Designing a nanobody against an Aquirhabdus glutaredoxin domain

The target is a glutaredoxin domain-containing protein from Aquirhabdus, and the sequence shown may be just one domain of it.

Target sequence: MNRPSFSTVVLILLVSFGAYHWWNKQHAQTLIAQNDSTQDMDSVRANNAARQGREVIHLYTATWCGYCKHLKASLDASGAPYLDHDVENSVEGKRYAEENHISGVPVTVVGHETVDGLDVDRLQSVFYHAGYDVKGLEM

Starting nanobody (VHH): QVQLVESGGGLVQAGDSLRLSCAASGRTYSIDSMGWFRQAPGKERERVASIIWIGGSTDYADSVKGRFTISRDNAKRTLYLQMNTLKPEDTAVYYCAALAISGVIYWGQGTQVTVSS

Computed backbone of the complex, before any changes:
């Protein structure tokens, strides 16, 4: 009889753990927004609305990826914030890679736009429309 | 397209050494970085060692630091993993991977390494 292997159990636990942390992350963001009700909320809302009203830059990367390091360095130097999802070690990175059957890194997701690899023209366009002026994307 | 073929796996005893090779063919001039990964039964695949083509920067998983050495022979288009002081916990299928400049990752078929106590 096929009993679940130890690694099958571990994989289930890791996926469950990732879903739990993802849920807690979303829940925490919602609670922060609800608790942000002081009389200085207009200035905080303006700054957070730029972040909340703009599409968030999601990067799906790997630590051994030279292009990924270059892309992150360009975003850092340009002051463009992003969420880095390591496809080998993070819960969201693993989830995305499996669900979307990605064949490579980096993958850049901003709103409904997805850019595979270092397509500089598309990255510049996608970042610009998200409100970011990112320099140095070419290697 | 890049094709990767691993070799050098086998059955050895704890404390032994083994050298894995990964022959790259096809459009190998387009490689950004290469690495060795391993997957033990019932575990997730993990990166063991990697080398970034520009600058030659290397990186190792903590579990293999000081025991394993990644290297590359550009003339032979071959990646190596020298594995010294092998332990039973190093038992796994070892995969070679290449990350192309395009961002695409190419995988070899894997070679089994079994370390008996």
């Amino acid at each position: 009889m096929n009993r679940p292997s130890f690694s099958t159990v571990v994989l289930i636990l890791l996926v469950s753990f990732g879903a739990y942390h993802w849920w807690n992350k979303q829940h925490a963001q919602t609670l922060i927004a609800q608790n942000d009700s002081t009389q200085d909320m207009d200035s905080v809302r303006a700054n957070n609305a730029a972040r909340q009203g703009r599409e968030v830059i999601h990067l799906y990367t790997a630590t051994w990826c030279g292009y990924c390091k270059h892309l992150k360095a360009s975003l850092d130097a340009s002051g463009a914030p992003y969420l880095d999802h390591d496809v080998e070690n993070s819960v969201e990175g693993k989830r995305y890679a499996e669900e979307n059957h990605i064949s490579g890194v980096p993958v850049t997701v901003v709103g409904h736009e997805t850019v595979d690899g270092l397509d500089v023209d598309r990255l510049q366009s996608v970042f610009y429309h998200a409100g970011y002026d990112v320099k140095g994307l070419e290697m | 397209q890049v094709q990767l073929v691993e070799s050098g796996g086998g059955l050895v005893q704890a404390g032994d050494s083994l050298r894995l090779s990964c022959a790259a063919s096809g459009r190998t001039y387009s490689i950004d970085s290469m690495g060795w990964f391993r997957q033990a039964p019932g575990k997730e695949r993990e990166r063991v060692a990697s080398i970034i083509w520009i600058g030659g920067s290397t990186d190792y998983a903590d579990s293999v630091k000081g025991r394993f050495t990644i290297s590359r022979d550009n003339a032979k288009r071959t990646l190596y993993l020298q594995m010294n002081t092998l332990k039973p916990e190093d038992t796994a299928v070892y995969y070679c991977a290449a990350l192309a400049i395009s961002g695409v990752i190419y995988w070899g078929q894997g070679t089994q390494v079994t370390v008996s106590s």

The site combines target loops, including Thr63 to Cys65 and Ser103 to Val105, with helical residues such as Gly66, Tyr67 and Lys69. The nanobody meets it with all three CDR loops and part of its framework. Residues are numbered sequentially along each chain, not by an antibody scheme.

All structures and binding outcomes here are computed estimates, and none has been measured. Each candidate carries replacements in the binder and is compared with the template, the best design so far.

1. How does p.Ser50Trp in CDR2 affect binding? Prediction: The candidate is a far poorer predicted binder. Binder Ser50 lies against target Trp64, and with tryptophan in its place no reliable pose emerges. A second bulky ring probably crowds the space that the target's ring occupies.

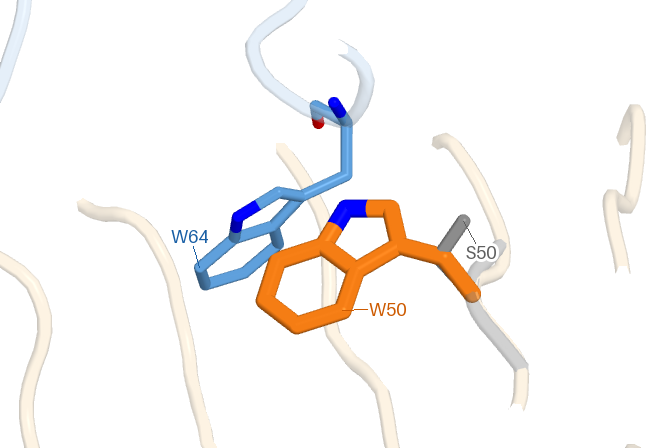
p.Ser50Trp overlaid on the template's pose near target Trp64, with the old side chain gray, the new one orange and the target blue. Only one of the repeated predictions is pictured each time, with dashes for its possible hydrogen bonds; the description keeps to bonds found in a majority of the models.

2. What follows from p.Ile105Arg in CDR3? Prediction: Computed binding drops sharply. Binder Ile105 rests on target Trp64 and Gly104, while its backbone hydrogen-bonds to that of target Ser103. The arginine version cannot be placed with confidence, suggesting that a long, charged side chain suits this nonpolar contact badly.

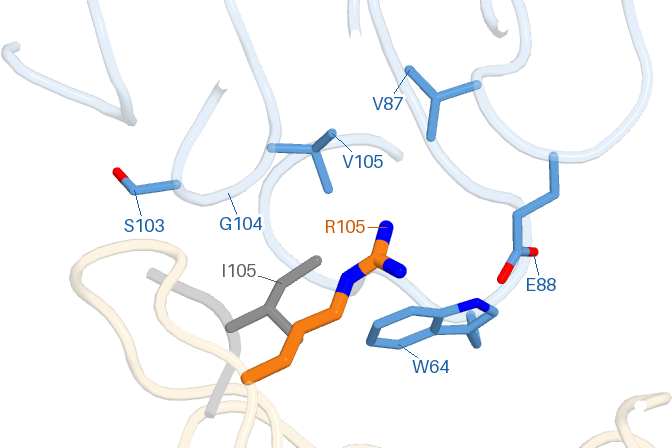
p.Ile105Arg with target Trp64, Glu88 and Ser103 to Val105.

3. What does p.Leu99Arg do in CDR3? Prediction: Computed binding goes down a long way. Binder Leu99 sits against target Trp64, Cys65 and Val105, whereas arginine leaves the pose uncertain. Burying a charge among these nonpolar groups is likely to be costly.

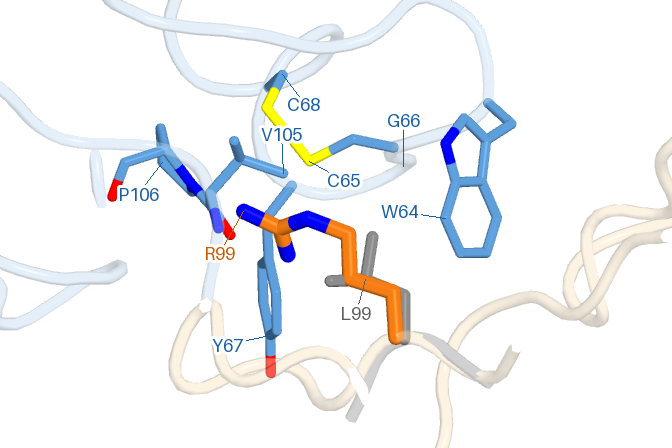
p.Leu99Arg overlaid on the template's pose, with target Trp64, Cys65 and Val105.

4. How does p.Leu99Ile fare at the same position? Prediction: This is a much better predicted binder, and it becomes the template. Isoleucine keeps the contact with target Trp64 and Cys65 but leaves Val105. The pose shifts, and binder Arg47 loses its hydrogen bond to target Thr63 and its salt bridge to Glu88. Those losses do not explain a gain, though a side chain branched nearer the backbone may fit more snugly.

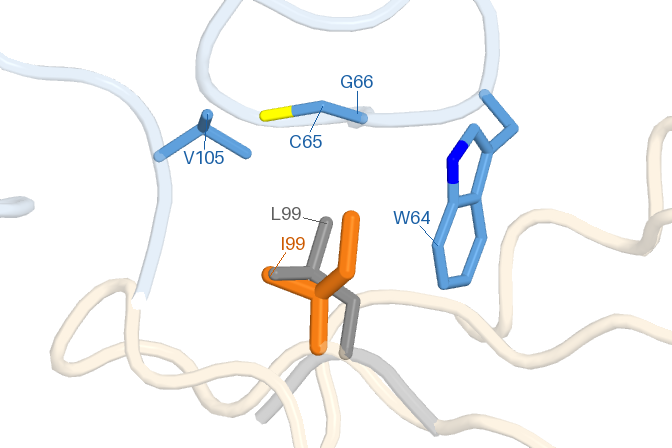
p.Leu99Ile beside target Trp64, Cys65, Gly66 and Val105.

5. What is the effect of p.Ala97Asp in CDR3? Prediction: Computed binding falls steeply. The methyl group of binder Ala97 touches target Trp64, and aspartate yields no dependable model of the complex. The carboxylate probably has to shed water beside the ring, with little to compensate.

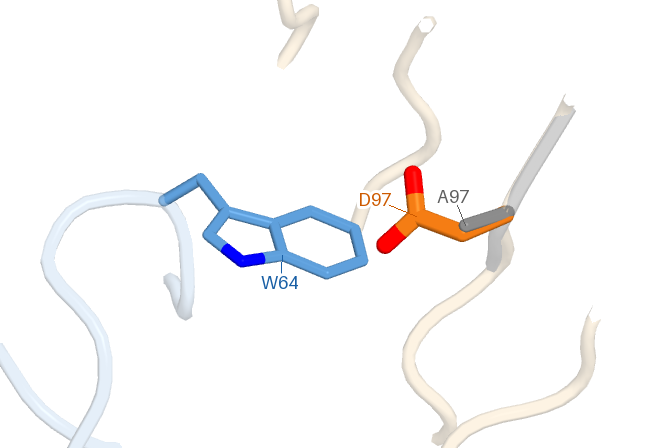
p.Ala97Asp overlaid on the template's pose next to target Trp64.

6. Where does p.Ile99Ala leave the design? Prediction: It is a much poorer predicted binder. Binder Ile99 covers target Trp64 and Cys65, but with alanine the pose is unresolved. Being nonpolar seems insufficient here, as the side chain probably also has to fill the space.

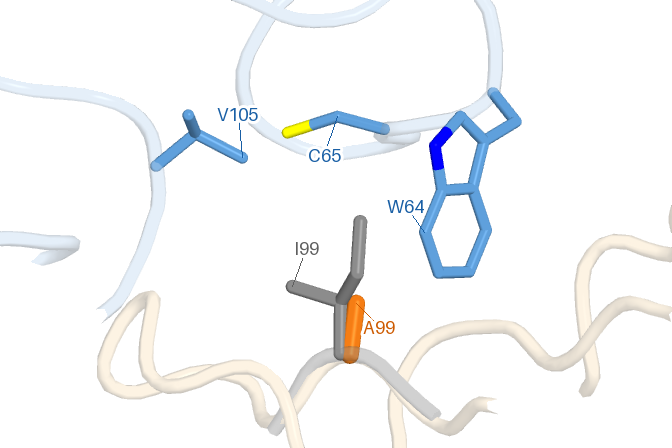
p.Ile99Ala overlaid on the template's pose, with target Trp64, Cys65 and Val105.

7. What happens with p.Met34Val in CDR1? Prediction: Computed binding is essentially unchanged, and the template stays. Methionine and valine both only graze target Trp64, so this side chain appears to contribute little directly.

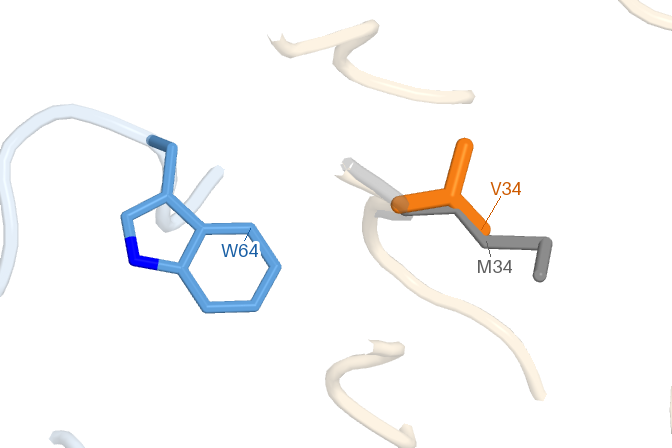
p.Met34Val near target Trp64.

8. How do p.Ile99Phe and p.Ser102Thr act together in CDR3? Prediction: The pair makes a far poorer predicted binder. In the template, binder Ile99 contacts target Trp64 and Cys65, while binder Ser102 brushes target Gly117 and Leu118. The candidate has no trustworthy pose. An aromatic ring may be too large at 99, but the threonine could also be responsible.

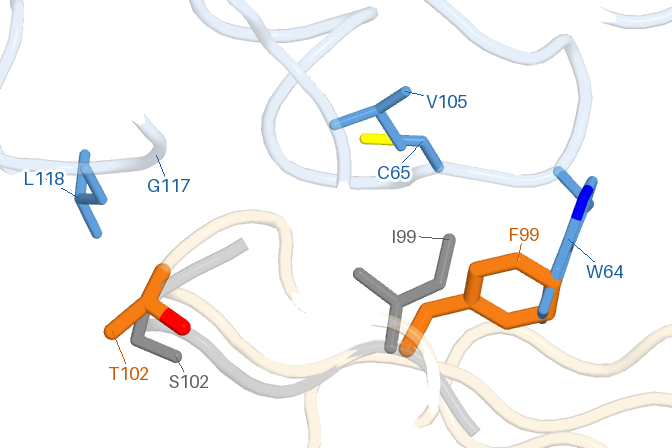
p.Ile99Phe and p.Ser102Thr overlaid on the template's pose, with target Trp64, Cys65, Gly117 and Leu118.

9. What comes of p.Ile105His? Prediction: Computed binding goes down heavily. With histidine, no clear pose replaces the fit of binder Ile105 against target Trp64 and Gly104. Together with the arginine result, this suggests a preference for an aliphatic side chain over a polar one.

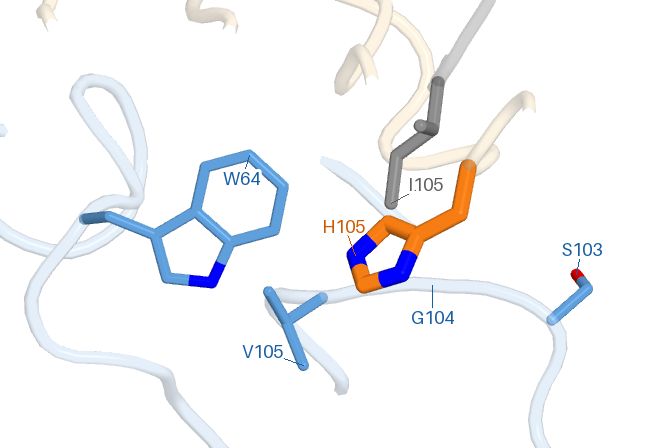
p.Ile105His with target Trp64 and Ser103 to Val105.

10. What about p.Asp32Ser in CDR1 with p.Ile99Tyr in CDR3? Prediction: The candidate is a much poorer predicted binder. Binder Asp32 hydrogen-bonds to the backbone of target Gly66 and Tyr67, and binder Ile99 lies on target Trp64 and Cys65. With both replaced, placement is uncertain. Weaker hydrogen bonding, crowding by tyrosine or both could be the cause.

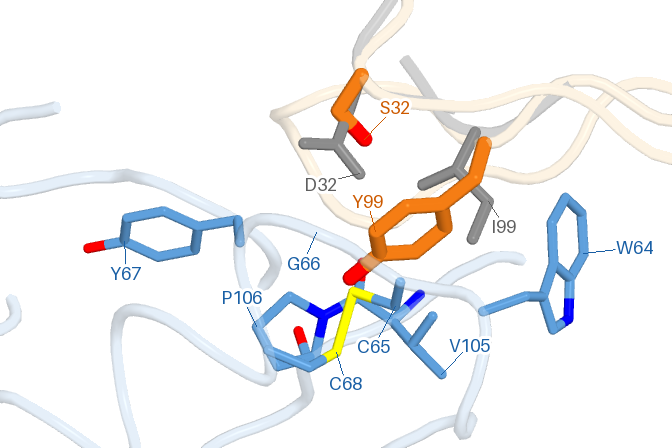
p.Asp32Ser and p.Ile99Tyr overlaid on the template's pose, with target Trp64 to Tyr67.

11. How does the design respond to p.Ser33Lys in CDR1? Prediction: There is a large fall in computed binding. Binder Ser33 nestles against target Trp64 and hydrogen-bonds to its backbone, whereas lysine gives no convincing pose. A small hydroxyl probably fits where a long, charged chain cannot.

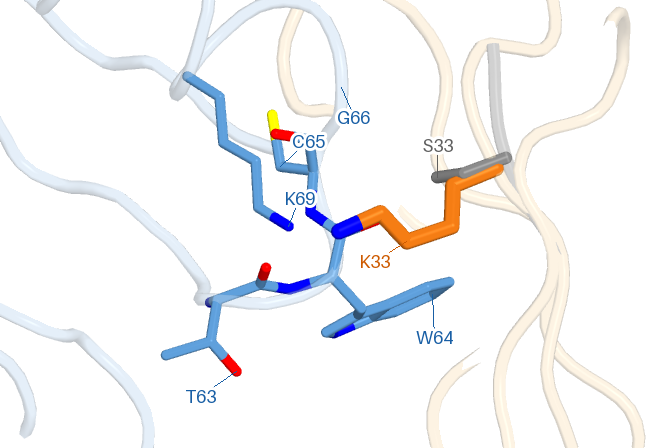
p.Ser33Lys overlaid on the template's pose, with target Thr63 to Gly66 and Lys69.

12. What results from p.Tyr29Phe in CDR1 with p.Val104Asn in CDR3? Prediction: Computed binding goes up, and this candidate becomes the template. Binder Val104 only skims target Ser103 and Gly104, while asparagine forms a hydrogen bond to that serine. Binder position 29 has no consistent target contact with either ring. The new bond is a plausible reason for the gain, although neither replacement is tested alone.

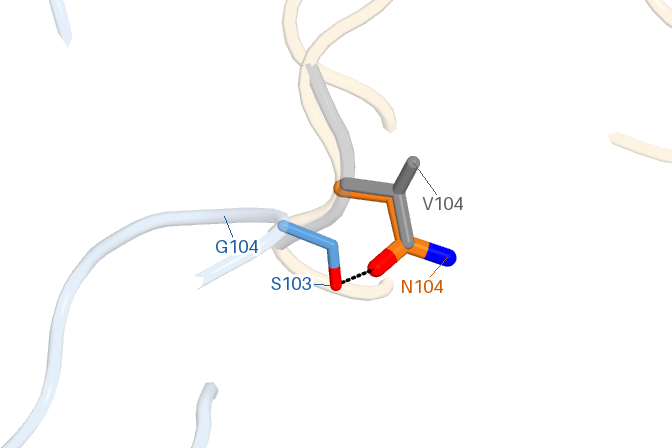
p.Val104Asn beside target Ser103 and Gly104, with the old binder overlaid on the new pose.

13. How do p.Gly35Lys in CDR1 and p.Asn104Arg in CDR3 fare? Prediction: Together they give a far poorer predicted binder. Binder Gly35 lies just within reach of target Trp64, and binder Asn104 bonds to target Ser103. The candidate's pose cannot be established. Lysine may crowd the tryptophan, but its effect is inseparable from that of replacing the asparagine.

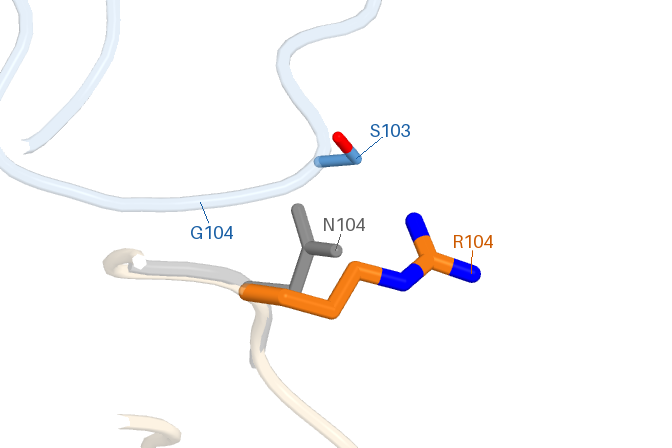
p.Asn104Arg overlaid on the template's pose, with target Ser103 and Gly104.

14. What does p.Ala100Asp do in CDR3? Prediction: Computed binding stays about level, so the template is kept. Binder Ala100 has no lasting target contact, and aspartate just reaches target Tyr67. The pose shifts, bringing binder Asp32 and Ile101 against that tyrosine, with a hydrogen bond from the Ile101 backbone. These extra contacts bring no net predicted benefit.

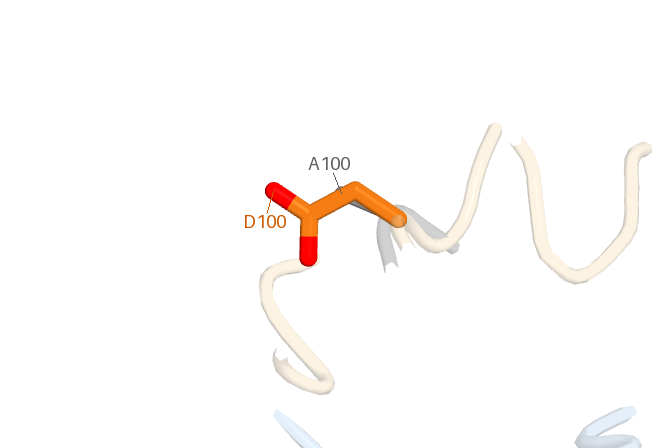
p.Ala100Asp, with no target residue close enough to be drawn.

15. What is the result of p.Ile101Pro with p.Asn104Lys in CDR3? Prediction: The candidate is a comparable predicted binder and does not replace the template. Binder Ile101 grazes target Leu118, whereas proline rests on target Tyr67, as binder Asp32 now does too. Lysine gives up the hydrogen bond to target Ser103 and only brushes that loop. Gains and losses may cancel, and position 104 evidently can hold a positive charge in this setting.

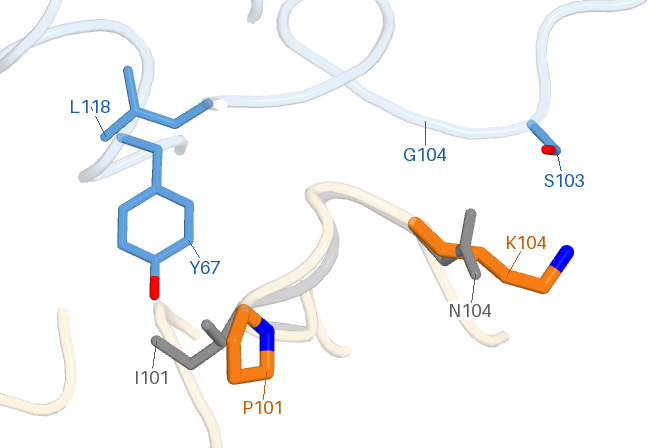
p.Ile101Pro and p.Asn104Lys with target Tyr67, Ser103, Gly104 and Leu118.

16. How does p.Trp53Phe in CDR2 affect binding? Prediction: This is a better predicted binder and becomes the template. Neither ring touches the target consistently, so the contacts do not explain the gain. An indirect effect on the shape of CDR2 is possible.

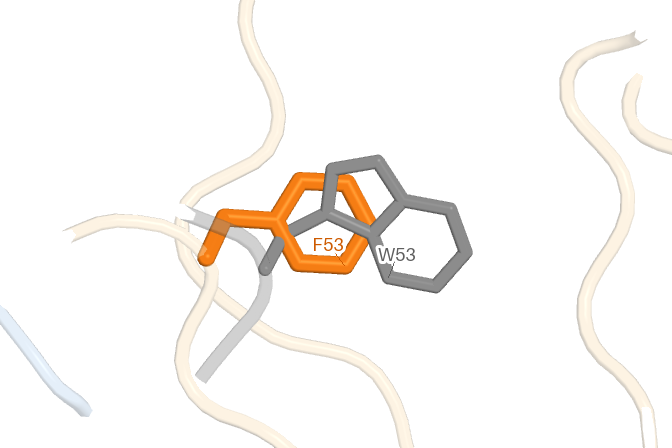
p.Trp53Phe, with no target residue near enough to be shown.

17. What happens with p.Ser33Asp? Prediction: Computed binding goes down markedly. Aspartate leaves target Trp64, touching Cys65 and hydrogen-bonding to the Gly66 backbone instead. Binder Asp32 loses its hold on target Gly66 and Tyr67, while binder Ile31 gains a backbone hydrogen bond to Tyr67 and binder Ile52 meets target Trp64. The new aspartate seems to displace its neighbor, creating a less favorable arrangement.

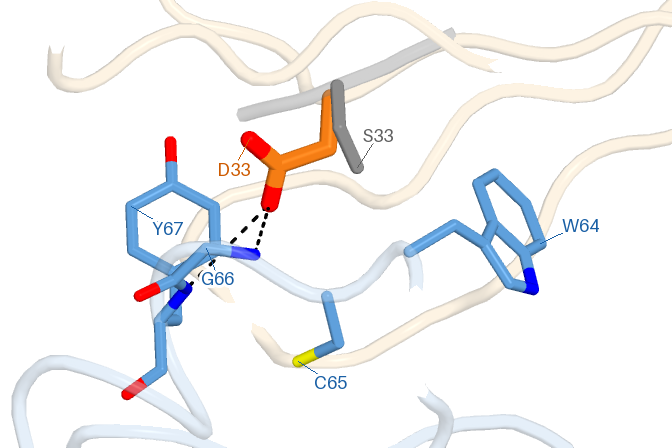
p.Ser33Asp with target Trp64 to Tyr67.

18. What follows from p.Gly103Tyr with p.Ile105Ser in CDR3? Prediction: The result is a much poorer predicted binder. Binder Gly103 pairs backbone to backbone with target Val105. Tyrosine loses that bond, but spreads over target Ser103 to Val105, Val107, Asp116 and Gly117 and bonds to the Gly104 backbone. Binder Ser105 keeps the backbone pairing with target Ser103 and adds a hydrogen bond there, but loses isoleucine's packing against target Trp64, Gly104 and Val105. Either loss could outweigh the new contacts.

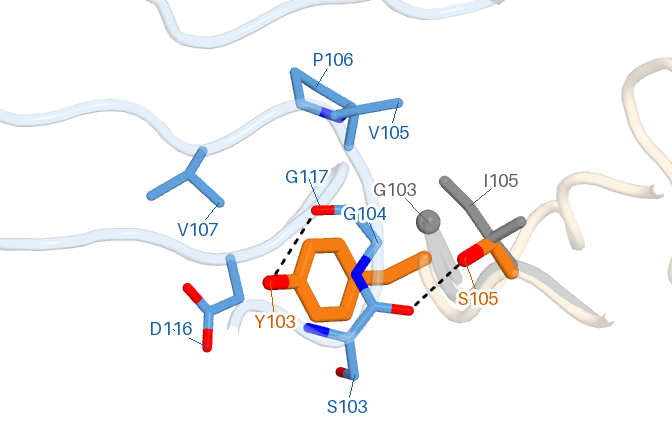
p.Gly103Tyr and p.Ile105Ser with target Ser103 to Val107, Asp116 and Gly117.

The best design overall is candidate 16, which carries p.Tyr29Phe, p.Trp53Phe, p.Leu99Ile and p.Val104Asn. It is a far better predicted binder than the starting nanobody, and its interface is modelled with confidence.

Final sequence: QVQLVESGGGLVQAGDSLRLSCAASGRTFSIDSMGWFRQAPGKERERVASIIFIGGSTDYADSVKGRFTISRDNAKRTLYLQMNTLKPEDTAVYYCAAIAISGNIYWGQGTQVTVSS

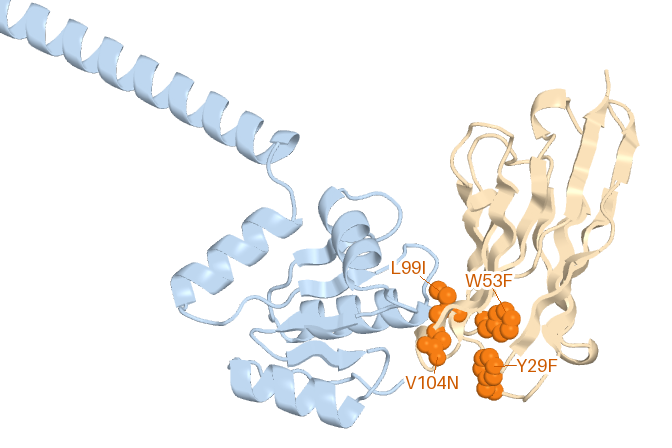
The final complex, with the target pale blue, the binder pale orange and the side chains that differ from the start as orange spheres.

What does this target want from a binder? The predictions favor a close, largely nonpolar enclosure for target Trp64. Binder Ser33, Phe37, Arg47, Ser50, Ala97, Ile99 and Ile105 form it. Small, uncharged side chains are favored at 33, 50 and 97, and isoleucine is the best of those tried at 99 and 105.

Around this core, the predictions favor hydrogen bonds to the target's backbone: binder Ser33 to Trp64, binder Asp32 to Gly66 and Tyr67, and the main chain of binder Gly103 and Ile105 to target Val105 and Ser103, respectively. Binder Ile52 adds packing against target Gly66 and Lys69. Asparagine at binder 104 is favored in company with Phe29, as is phenylalanine at 53, while positions 34, 100 and 101 appear more tolerant.

The predictions argue against introducing charge at binder 33, 97, 99 or 105, adding bulk at 50 or shrinking 99. Aromatic rings at 99 and 103 are also suspect, though seen only in paired replacements. Extra contacts alone do not raise computed binding, and the favored designs preserve the fit around target Trp64.